# A nanobody against a Bacillota gamma-glutamyl cyclotransferase

Target, gamma-glutamyl cyclotransferase from Bacillota: MKVEKRLNVAYGSNLNLGQMVMRCKAAKVYGKGMLKGYRLLFKGQMENAYCTIEKKRGGKVPVVVWELEPEDEKALDFYEGYPRFYEKEDVKVTLEDGTVITAMVYIMTDKILDRIHLNLPSRSYLETVKEGYKAAGFDETFIEEALAISEKAIKKYPPKFL

Starting nanobody (VHH, 122 residues): QWQLVESGGGLVQAGGSLRLSCTASGFTSSPDVMGWYRQTAGNEREWVAFIWLDGTTKYADSVKGRFTISRDNAKNTVYLQMNSLKPEDTAVYYCATPRPPDSGGPPGGVYWGQGTPVTVSS

The site had two main parts. One was a helix carrying target G18, Q19, V21 and M22, followed by K25 in a loop, and it was covered largely by the nanobody's framework and CDR2. The other was an aromatic patch made of target Y50, F78, Y79, F85 and Y86, across which CDR3 lay. Framework residue E44 also met target E131 and K134, both in a helix.

Residues are numbered sequentially along each chain, without an antibody numbering scheme. Every structure and every effect on binding described here was computed, and none was measured. Each variant was made from the best design up to that point, called the parent, and compared with it.

## CDR2 beside target K25

The first variant changed K to F at position 58 in CDR2, where the lysine had hydrogen-bonded to the backbone of target K25. It was predicted to bind more weakly, and the starting design remained the parent. No reliable pose emerged, so the contacts of F58 could not be read. Phenylalanine has no side-chain donor, and losing the bond to the target backbone was a plausible cause.

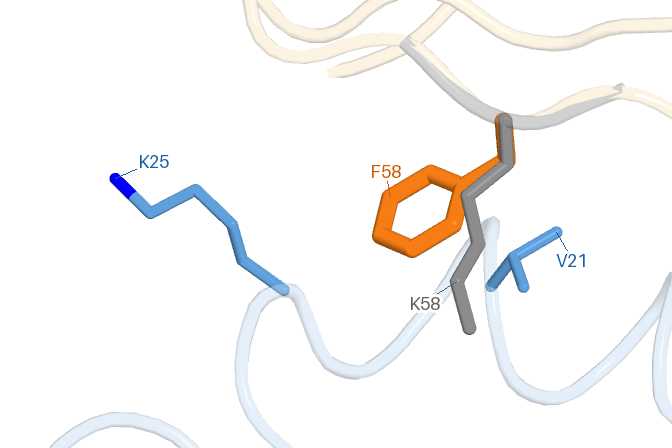
K to F at position 58 near target V21 and K25, with the old binder laid onto the new pose, the old side chain in gray, the new one in orange and target residues in blue. Throughout, dashed lines are the polar contacts of just the one model drawn; the text counts only contacts that most of the models share.

Nearby, binder T56 rested against target K25, and the next replacement was T to R at position 56. Predicted binding was weaker, so threonine stayed. The modelled complex was too uncertain to interpret, although a long, positively charged side chain beside a target lysine could be expected to bring both repulsion and crowding.

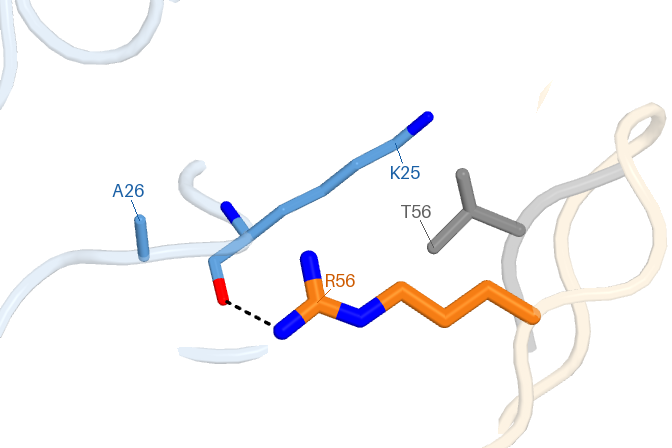
T to R at position 56, shown with target K25 and A26.

## The middle and base of CDR3

In CDR3, P106 lay against the rings of target Y50 and F85. With P to I at position 106, the nanobody was predicted to bind much more tightly, and this variant became the parent. I106 kept the contact with Y50, while binder P107 took over the one with F85. In the framework, R45 gained a salt bridge to target E131 and E44 lost its bridge to target K134. Isoleucine reached no new partner, which suggested that the benefit came from freeing the backbone of the proline ring and letting the loop settle differently.

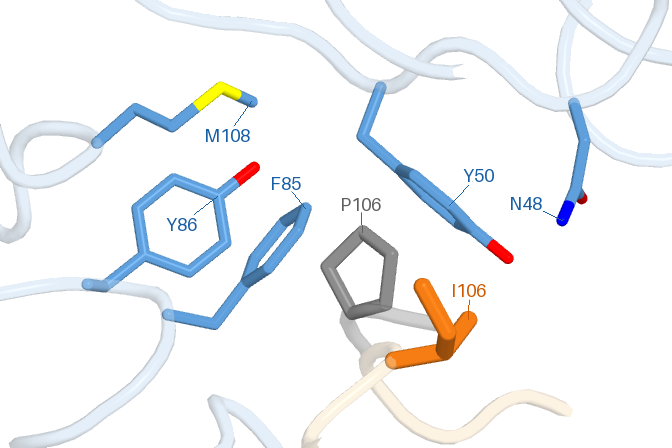
P to I at position 106, among target N48, Y50, F85, Y86 and M108.

At the base of CDR3, A to F at position 96 replaced a residue that had no consistent contact with the target. The result was much weaker predicted binding, and alanine was retained. The variant could not be placed on the target with confidence. A large ring here may have disturbed the nanobody's own packing beneath the loop.

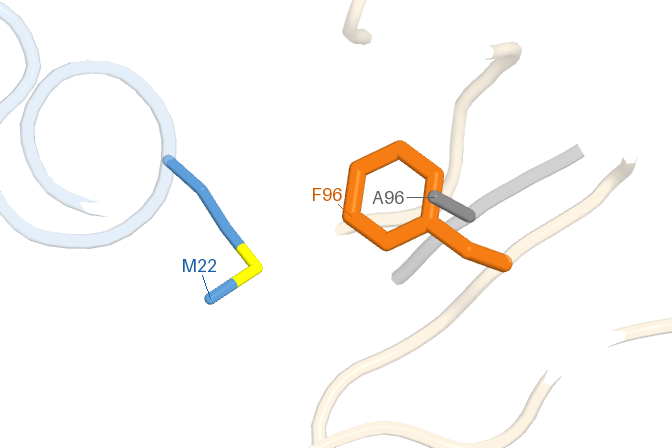
A to F at position 96, shown with target M22.

## CDR2 over target M22 and K25

Binder W52 lay across target M22 and K25. The variant with W to Y at position 52 was predicted to bind far more weakly than the parent and was set aside. Y52 still touched K25 and made a hydrogen bond to the backbone of target V21, but it no longer reached M22.

The polar contacts shifted widely. Binder Y37 and G108 lost hydrogen bonds to the backbone of target Q19 and Y79, respectively, while the backbone of binder S103 and P107 gained bonds to target R84 and Y50. The framework salt bridge reverted to the starting arrangement. The new bonds apparently did not make up for losing the broad indole surface over M22, though the other losses may have contributed.

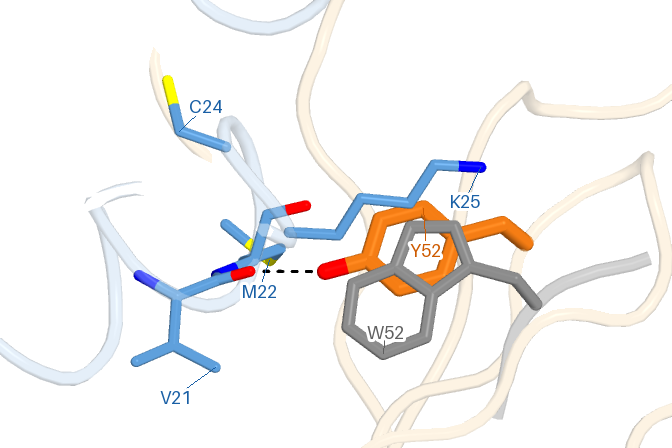
W to Y at position 52, beside target V21, M22, C24 and K25.

## CDR3 and the aromatic patch

The ring of binder P107 sat among target Y50, F85 and Y86. Changing P to V at position 107 weakened predicted binding, and the parent was kept. V107 touched Y50 and Y86 but missed F85. Binder I106 picked up target I116, and the salt bridge from binder R45 to target E131 disappeared. Proline's compact ring and fixed backbone probably suited this aromatic cluster better than a branched side chain of similar size.

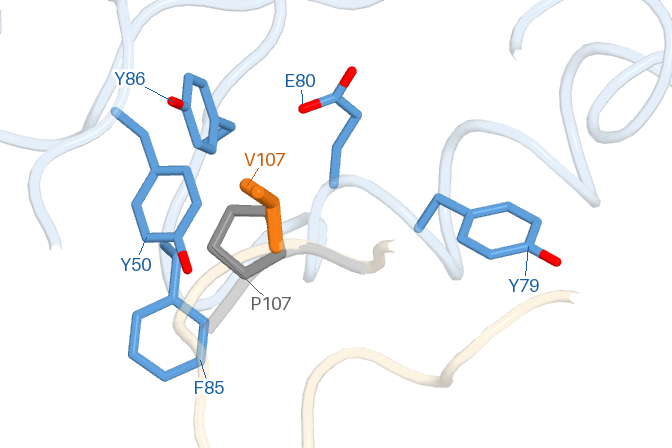
P to V at position 107, with target Y50, Y79, E80, F85 and Y86.

The next variant carried T to F at position 97, where threonine only grazed target M22. It was predicted to bind about as tightly as the parent and was not carried forward. F97 made the same marginal contact, so the added hydrophobic surface seemed to be tolerated without being used by the target.

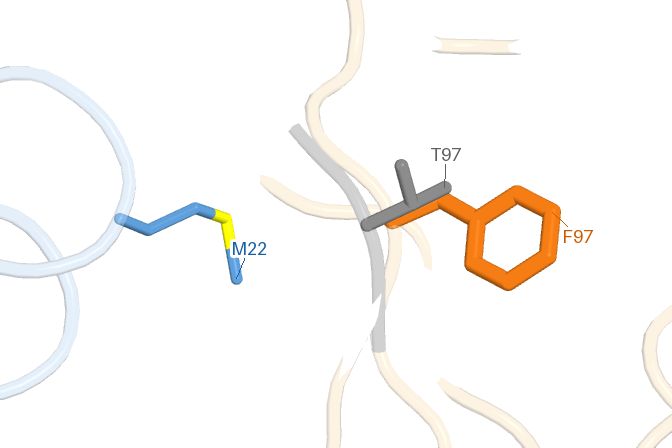
T to F at position 97, shown with target M22.

The replacement I to G at position 106 removed the side chain that had leaned on target Y50. This variant was predicted to bind more tightly and became the new parent. G106 made only glancing contact with target Y50 and F85, so direct packing did not explain the gain. Glycine allows backbone angles that are difficult for both proline and isoleucine, and that freedom may have helped neighbouring residues fit the patch.

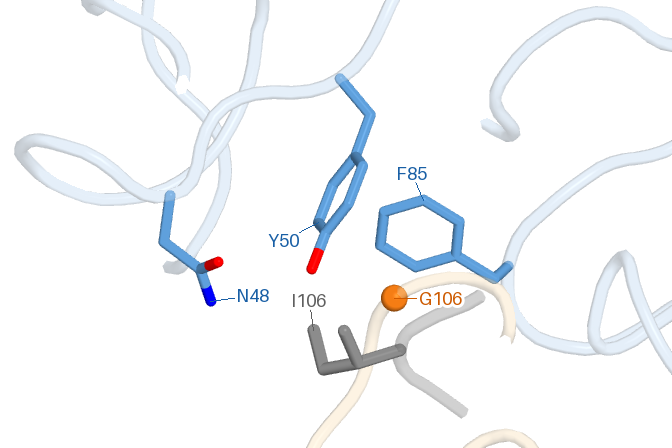
I to G at position 106, near target N48, Y50 and F85.

In this parent, binder P107 contacted target Y50, Y79, F85 and Y86. Weaker binding was predicted for P to S at position 107, and proline stayed. S107 formed hydrogen bonds to target S13 and E80 in place of the aromatic packing, and binder K58 gained a contact with target V21. As with valine, the likely cost was the loss of proline's fit among the rings. New hydrogen bonds often return little, because the groups involved must first give up their bonds to water.

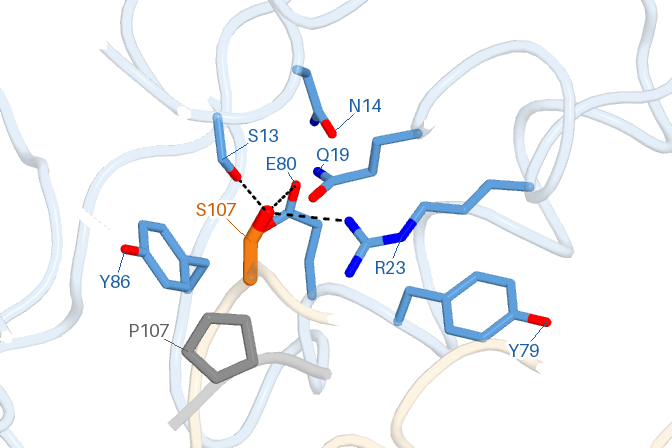
P to S at position 107, with target S13, N14, Q19, R23, Y79, E80 and Y86.

Next came G to V at position 106, where glycine had just brushed target Y50 and F85. The variant was predicted to bind more weakly, which left glycine in place. V106 packed against Y50 and the backbone of binder R45 gained a hydrogen bond to target E131, but binder V110 lost contact with target Q19. Valine and isoleucine both branch next to the backbone, and both fared worse than glycine despite touching Y50. This supported the idea that flexibility mattered more here than packing.

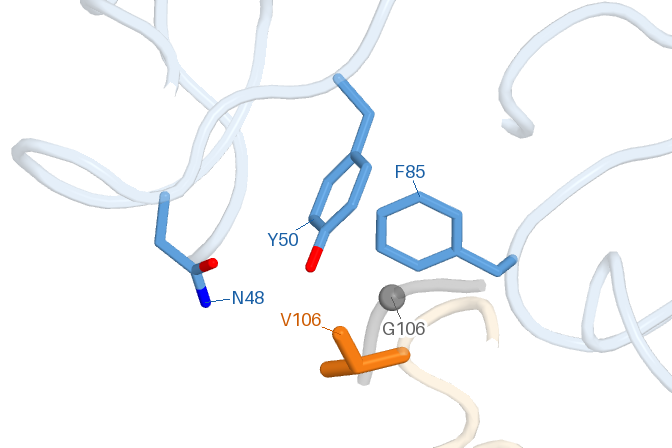
G to V at position 106, near target N48, Y50 and F85.

Earlier in the loop, binder P100 rested on target F78. The replacement P to A at position 100 gave weaker predicted binding and was dropped. A100 still touched F78, while framework E44 lost its packing against target K134. The local contacts did not clearly explain the result. Alanine offers less surface to the ring, and this stretch of the loop may also have benefited from proline's stiffness.

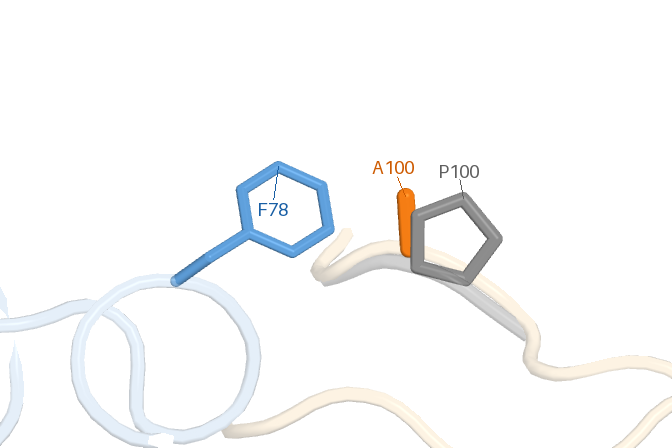
P to A at position 100, beside target F78.

## The CDR3 backbone at target Y79

Binder G108 held target Y79 through its main chain, including a backbone-to-backbone hydrogen bond. With G to S at position 108, the design was predicted to bind more weakly, and the parent was unchanged. S108 preserved the bond between backbones and packed against Y79, but its other main-chain bonding went to target R23 instead of Y79. These contacts showed no obvious penalty. Even a small side chain may have strained a close approach that glycine made easily.

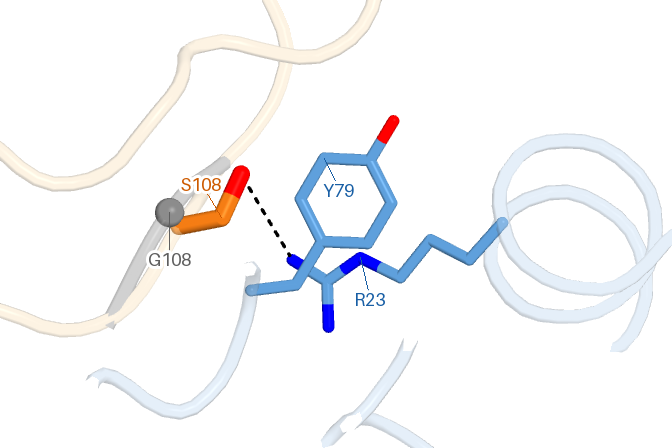
G to S at position 108, with target R23 and Y79.

The neighbouring G109 touched target Y79 only lightly. Changing G to F at position 109 led to far weaker predicted binding, and the variant was discarded. There was no dependable pose to inspect. The ring may have lacked room, or the loop may have needed glycine's backbone angles, since light contact does not imply free space.

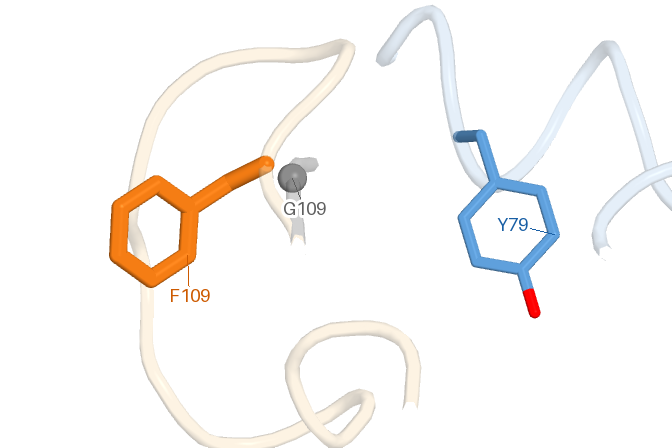
G to F at position 109, shown with target Y79.

The replacement G to D at position 108 again altered the residue whose backbone bonded to target Y79. This variant was predicted to bind much more weakly, so G108 was retained. Its placement on the target was unresolved. Both serine and aspartate were consistent with a poor tolerance for side chains here, and the cost of partly burying a charge could explain the larger loss with aspartate, even with target R23 nearby.

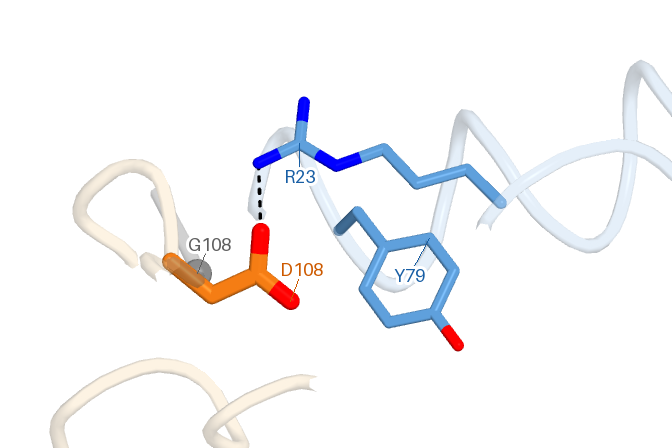
G to D at position 108, with target R23 and Y79.

## CDR3 and CDR1 around target M22

In the parent, binder P98 packed against target M22 alone. The variant with P to I at position 98 was predicted to bind more tightly and took over as parent. I98 kept M22 and also reached target R23 and Y79, while binder P101 lost its contact with Y79. The larger hydrophobic side chain probably filled space between the helix and the aromatic patch, linking the two parts of the site.

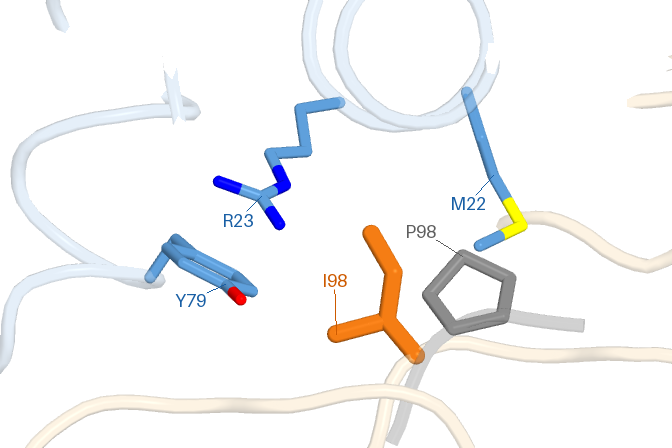
P to I at position 98, among target M22, R23 and Y79.

In CDR1, V33 also lay against target M22. For V to M at position 33, the prediction was weaker binding, and valine was kept. M33 still touched M22, but binder W52 lost that contact, W47 lost target G18 and I98 lost target R23. Binder K58 gained hydrogen bonds to the backbone of target V21 and C24, along with packing on target K25. The longer side chain seemed to have displaced its neighbours from an already well-covered helix.

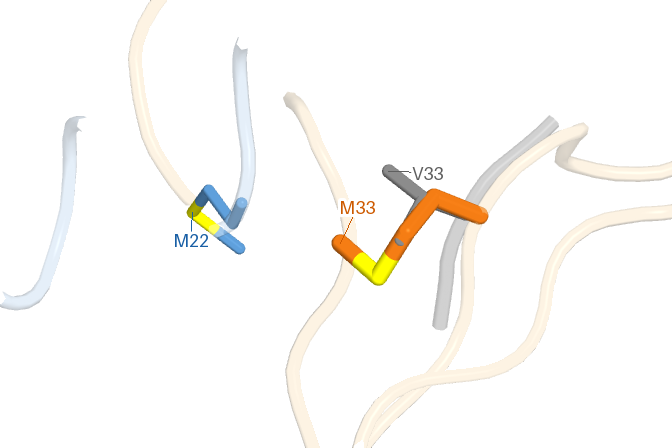
V to M at position 33, beside target M22.

## The whole interface

The best design carried two replacements, P to I at position 98 and P to G at position 106, the latter reached by way of isoleucine. It was predicted to bind much more tightly than the starting nanobody, and its interface was modelled with confidence.

Final nanobody: QWQLVESGGGLVQAGGSLRLSCTASGFTSSPDVMGWYRQTAGNEREWVAFIWLDGTTKYADSVKGRFTISRDNAKNTVYLQMNSLKPEDTAVYYCATIRPPDSGGGPGGVYWGQGTPVTVSS

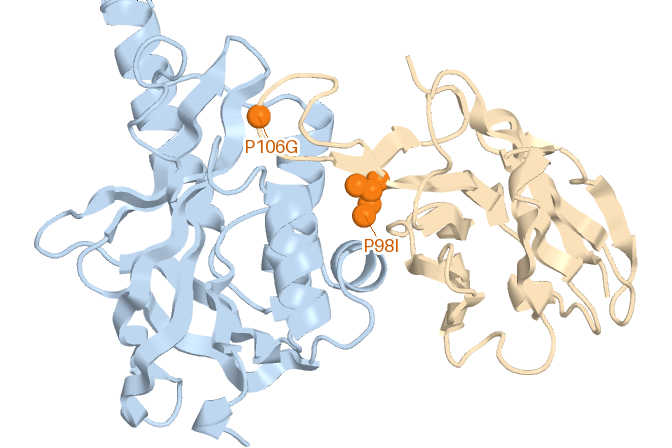
The final complex, with the target in pale blue, the binder in pale orange and the side chains that differ from the start as orange spheres.

On the helix, the predictions favored a close hydrophobic enclosure of target M22, supplied by binder V33, Y37, F50, W52, I98 and V110, with W47 covering target G18 and V21. Size mattered position by position: valine was preferred to methionine at 33, tryptophan to tyrosine at 52, and isoleucine to proline at 98. Around target K25, they favored a small T56 and a hydrogen-bonding K58. The salt bridge from binder D54 to K25 was present in the final design, but neither D54 nor the framework contacts were tested by replacement.

On the aromatic patch, the predictions favored proline at binder position 100 against target F78 and at 107 against target Y50 and Y86. They favored glycine at 106, 108 and 109, with the backbone of G108 bonded to target Y79. The changes to avoid were bulky rings at 58, 96 and 109, arginine at 56, proline or a branched residue at 106, and a polar or charged side chain at 108. Trading ring packing for new hydrogen bonds, at either 52 or 107, also weakened predicted binding.